The target was a DUF3870 domain-containing protein from Bacillales. Its site spanned helices, strands and loops, with a tryptophan and a proline offering nonpolar surface among several charged side chains. The binder was a nanobody.

Target sequence: MGLVTTAFLAGHGKLPVGSAAKTAFDTLAVVVEIETRRGVILKAECTLATQLGRDFVCGLLRGWSLDDGVEPMIQQVKLHYHGAAKAAIIAALKDLEAEYARQVDA

Starting nanobody: QVQLVESGGGLVQAGGSLRLSCAASGFTVSTRQMAWFRRAPGKEREFVAAIYPGDDATFYTDSVKGRFTISRDHAKNTVSLQMNSLRPEDTAVYYCATIDKKKAVIYWGQGTRVTVSA

Numbering runs sequentially along each chain, without an antibody scheme. Each trial mutated the parent, meaning the best design up to that point. All structures were modeled, and the binding effects estimated from them have not been tested in the lab.

### Trial 1: A104I

A104I, in CDR3, was predicted to bind far worse. The alanine had rested against target E71 and P72, and the isoleucine variant could not be placed reliably. A bulky β-branched side chain may not have fitted so close to that helix.

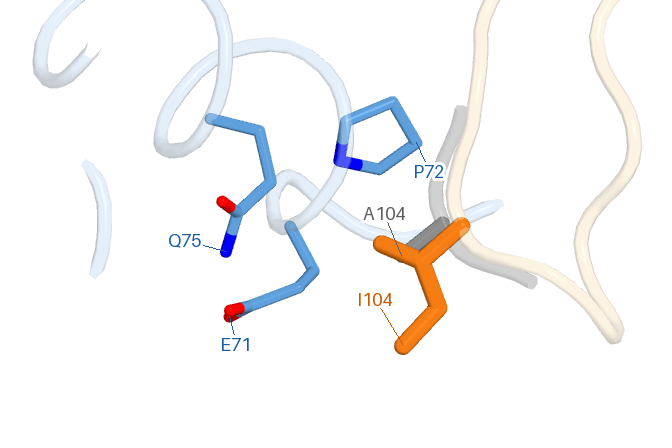
A104I beside target E71, P72 and Q75, with the old side chain gray, the new one orange and target residues blue. These views use one predicted model apiece and draw its polar contacts as dashes; only those that persist from model to model count as bonds in the text.

### Trial 2: Y52V and T98F

Y52V in CDR2 with T98F in CDR3 came out behind in the prediction. The tyrosine had touched target R38, V40 and S65 and hydrogen bonded to the backbone of G63 and S65, whereas valine reached only R38. Binder Q33 also traded its hydrogen bond to target D68 for one to the G63 backbone. Position 98 grazed target W64 either way, so the lost tyrosine was the likelier cause, though it was not isolated.

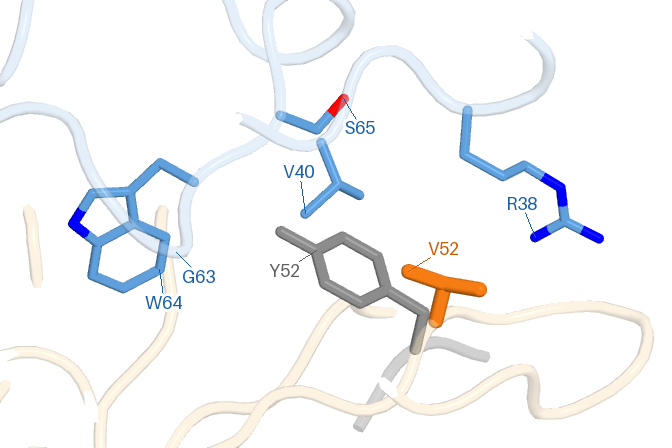
Y52V with target R38, V40, G63 and S65.

### Trial 3: I99Q

I99Q, in CDR3, gave a much poorer predicted binder. Isoleucine had lain against target W64 and P72, and glutamine left the binding geometry uncertain. Its polar amide probably suited those nonpolar rings badly.

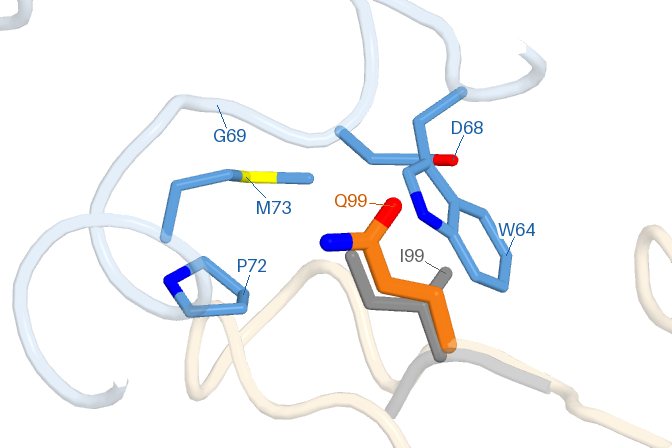
I99Q overlaid on the parent's pose, near target W64, D68 and P72.

### Trial 4: I99L

I99L was predicted to improve binding and became the parent. Leucine met the same target residues, W64 and P72, so contacts alone did not explain the gain. Moving the branch one carbon outward may have let an equally hydrophobic side chain fit more comfortably.

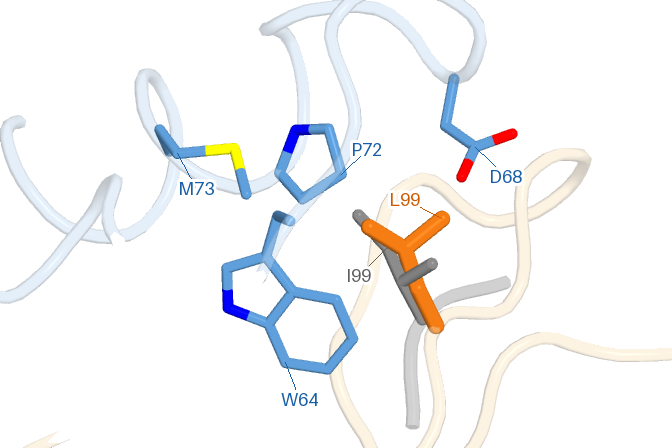
I99L with target W64, D68, P72 and M73.

### Trial 5: D55K and F59V

The CDR2 pair D55K and F59V fell far behind in the prediction. Binder D55 had formed salt bridges with target R37 and R38, while F59 covered target E35, R38 and V40. No dependable complex emerged for the variant. Lysine facing arginines and the loss of a broad ring were both plausible causes.

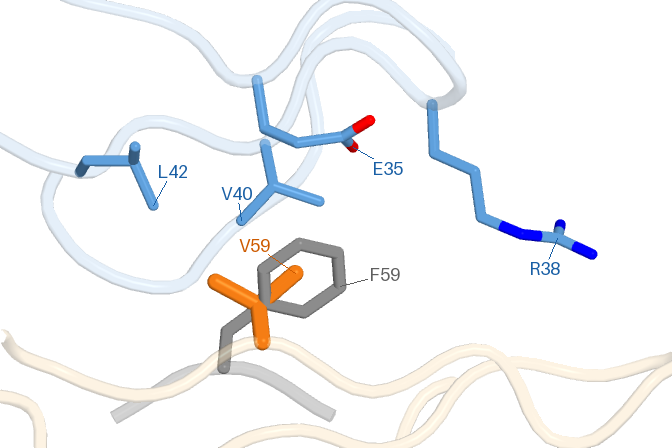
F59V with target E35, R38, V40 and L42.

### Trial 6: R32N and Q33R

R32N and Q33R, both in CDR1, were predicted to impair binding severely. R32 had no consistent partner, but Q33 had leaned on target W64 and hydrogen bonded to D68. Although arginine can pair with aspartate, the variant had no trustworthy placement. The longer side chain may have lacked room, or R32N may have disturbed the loop.

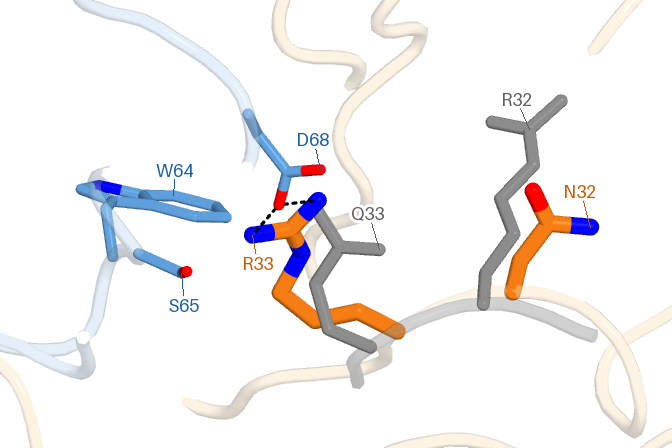
R32N and Q33R near target W64, S65 and D68.

### Trial 7: F59R and V105F

Combining F59R with V105F in CDR3 made a far poorer predicted binder. The ring lying on target E35, R38 and V40 became a flexible cation, and a valine that only brushed target P72 became bulky. Either could have spoiled the fit, and the modeled complex was too uncertain to tell.

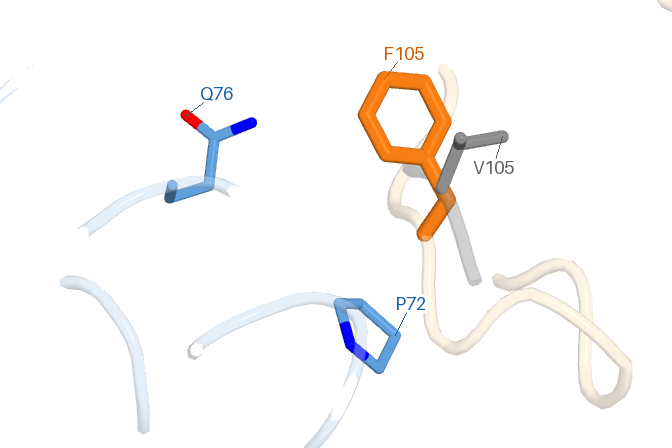
V105F overlaid on the parent's pose, near target P72 and Q76.

### Trial 8: Y52Q

Y52Q was predicted to bind worse. Glutamine kept target R38 but lost V40, S65 and the backbone hydrogen bonds, and binder Q33 again switched from target D68 to G63. This single mutation suggested that a polar group was not enough without tyrosine's reach and rigid ring.

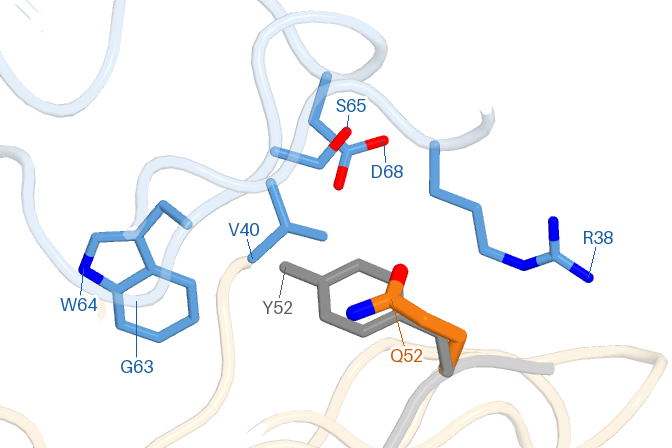
Y52Q with target R38, V40, G63, S65 and D68.

### Trial 9: T98M

T98M came out far behind in the prediction. Threonine had only skimmed target W64, and the variant could not be positioned with confidence, so the contacts offered little explanation. An effect on the shape of CDR3 was one possibility.

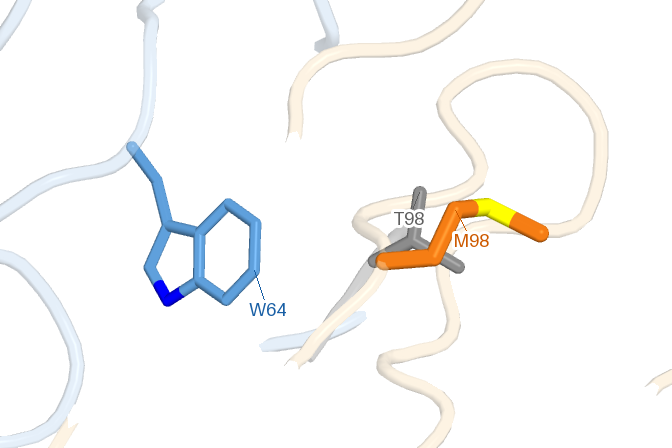
T98M overlaid on the parent's pose, beside target W64.

### Trial 10: Y52D and F59K

Y52D with F59K was predicted to bind much worse. Both aromatic rings had touched target R38 and V40, and their charged replacements gave no reliable arrangement. Losing that packing along with the tyrosine's hydrogen bonds was a likely reason, though each mutation's share was unknown.

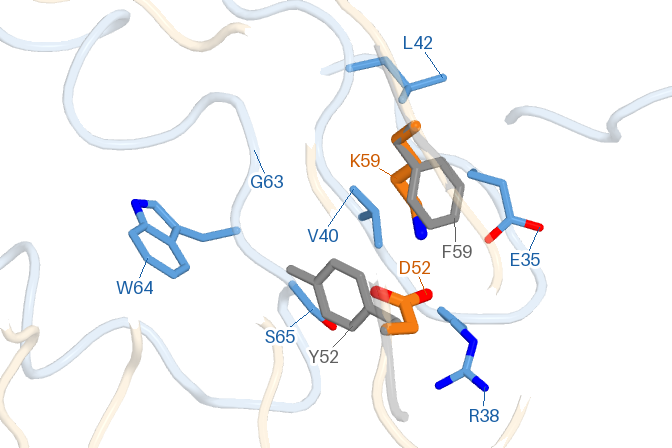
Y52D and F59K overlaid on the parent's pose, near target E35, R38, V40 and S65.

### Trial 11: G54E and V105T

G54E in CDR2 with V105T in CDR3 came out ahead in the prediction, and both joined I99L in the parent. Glycine had grazed target R38, but glutamate made no lasting contact, so a salt bridge could not be credited. Threonine brushed target P72 just as valine had. The contacts did not explain the gain, and neither mutation was tried alone.

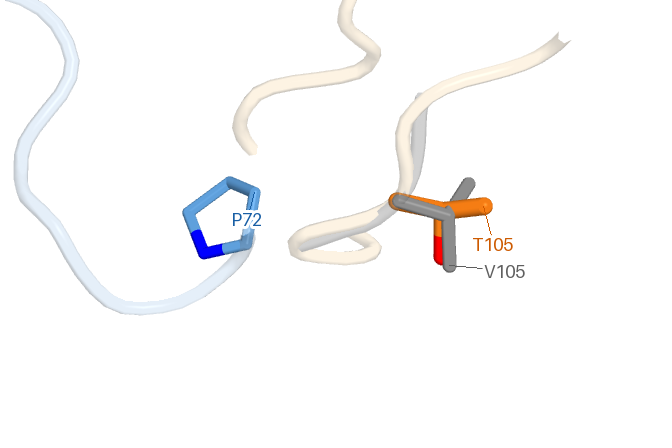
V105T beside target P72.

### Trial 12: Y52F and I106L

Y52F with I106L in CDR3 was predicted to impair binding greatly. Phenylalanine still met target V40 and S65 but, lacking the hydroxyl, lost the hydrogen bonds to the G63 and S65 backbone. Binder Q33 once more left target D68 for G63. Leucine kept the isoleucine's contacts with target W64 and P72 and added Q76. The hydroxyl was the obvious suspect, but Y52Q had lost the same bonds at a smaller cost, so I106L may have contributed.

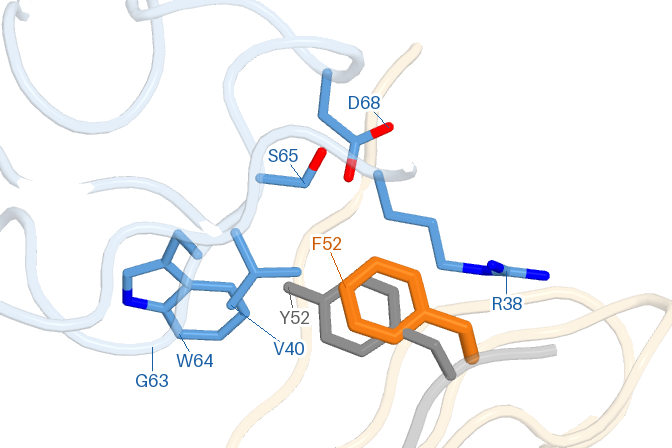
Y52F with target V40, G63, S65 and D68.

### Trial 13: K101Y

K101Y, in CDR3, was a much poorer predicted binder. Both side chains touched target D68, so the contacts did not account for the drop. Lysine had formed a salt bridge with D68 in the starting design, though not in this parent, and its positive charge may still have mattered near the target's acidic D67 and D68.

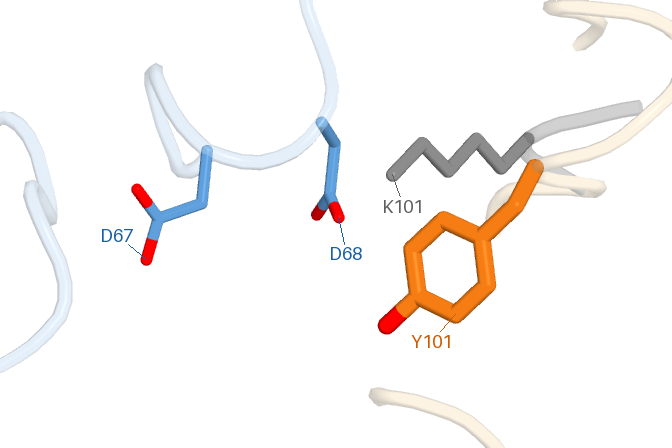
K101Y beside target D67 and D68.

### Trial 14: L99R and I106L

L99R with I106L finished far behind in the prediction. Both parent residues had pressed against target W64 and P72, with L99 also reaching D68, and the variant's placement was unresolved. Burying a charge against those rings probably cost more than D68 could repay, although I106L again clouded the attribution.

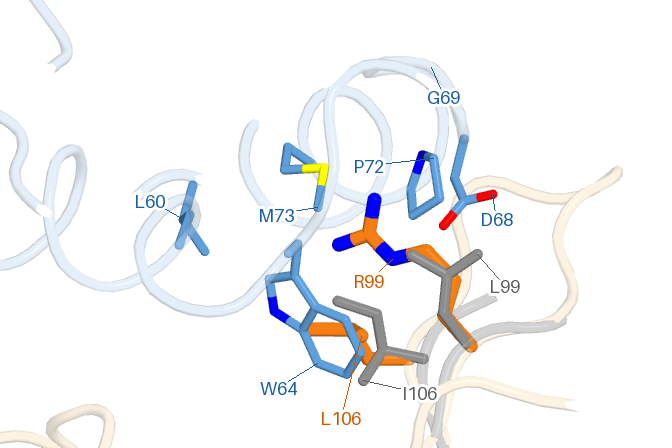
L99R and I106L overlaid on the parent's pose, near target W64, D68 and P72.

### Trial 15: L99Y

L99Y was predicted to bind worse. Tyrosine retained target D68 and P72 but lost W64. Elsewhere, binder Q33 also came off W64, and Y52 lost its hydrogen bonds to the target backbone. A new hydrogen bond from the binder's A104 backbone to target Q75 and a contact from I106 to target Q76 did not compensate. The larger ring seemed to shift the nanobody away from the W64 loop.

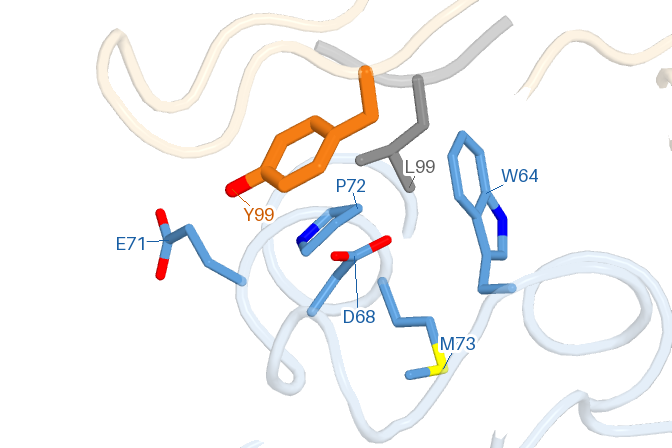
L99Y with target W64, D68, E71 and P72.

### Trial 16: A104L

A104L gave a poorer predicted binder. Alanine had touched target E71 and P72, whereas leucine kept only E71. The penalty was milder than isoleucine's on an earlier parent, but both pointed to limited room against this helix.

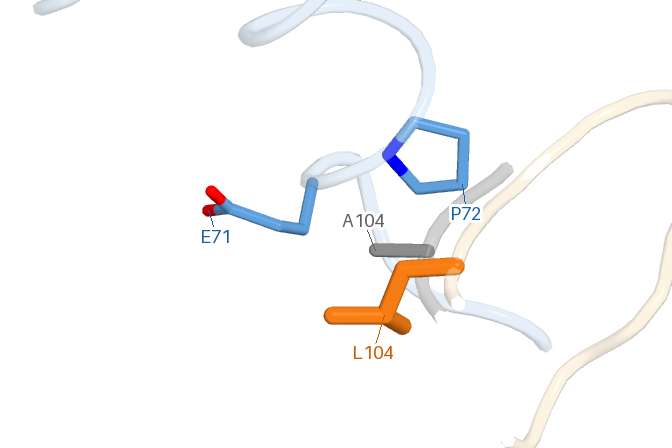
A104L beside target E71 and P72.

### Trial 17: F59L and L99E

F59L with L99E was predicted to bind far worse, and no credible complex was obtained. F59L removed the flat ring from target E35, R38 and V40. L99E put a carboxylate where leucine had met target W64, P72 and the like-charged D68. The latter looked chemically harsher, but the two effects could not be separated.

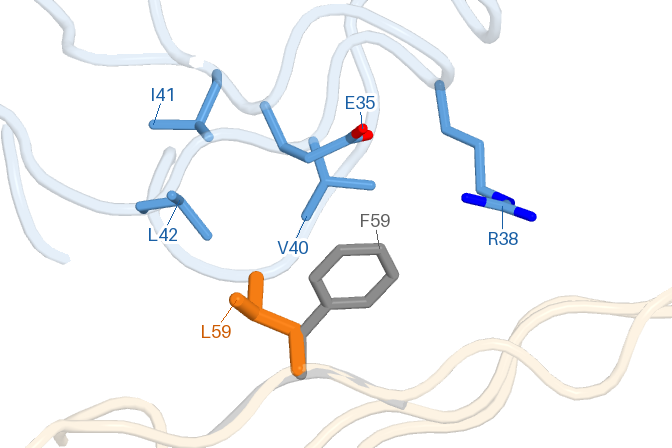
F59L overlaid on the parent's pose, near target E35, R38, V40 and L42.

### The final design and the target's preferences

The best design carried G54E, I99L and V105T. It was predicted to bind far better than the start, with moderate confidence in its modeled interface.

Final sequence: QVQLVESGGGLVQAGGSLRLSCAASGFTVSTRQMAWFRRAPGKEREFVAAIYPEDDATFYTDSVKGRFTISRDHAKNTVSLQMNSLRPEDTAVYYCATLDKKKATIYWGQGTRVTVSA

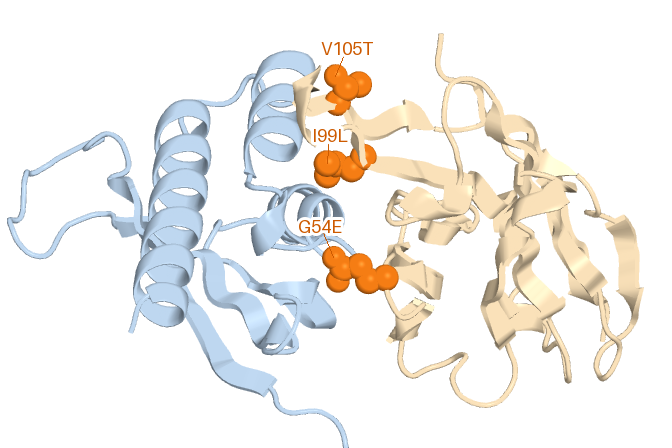
The final complex, with the target pale blue, the binder pale orange and side chains that differ from the start as orange spheres.

The predictions favored a largely hydrophobic cradle for target W64, built from binder F37, A97, L99 and I106, with the last two also covering target P72. Binder Q33 bordered it and hydrogen bonded to target D68, while framework F47 met target R62 and G63. Leucine did best at position 99. Glutamine and tyrosine fell behind there, as did the pairs that introduced a charge.

In CDR2, the models favored tyrosine at 52, whose hydroxyl reached the target backbone. They also supported keeping an acidic D55 by target R38 and an aromatic F59 over target V40, although those two were only changed in double mutants. In CDR3, they preferred lysine at 101 near the target's acidic residues, a small alanine at 104 and threonine at 98. The changes to avoid, by these predictions, were polar or oversized groups in the tryptophan cradle, extra bulk against the helix, and removal of the CDR2 rings.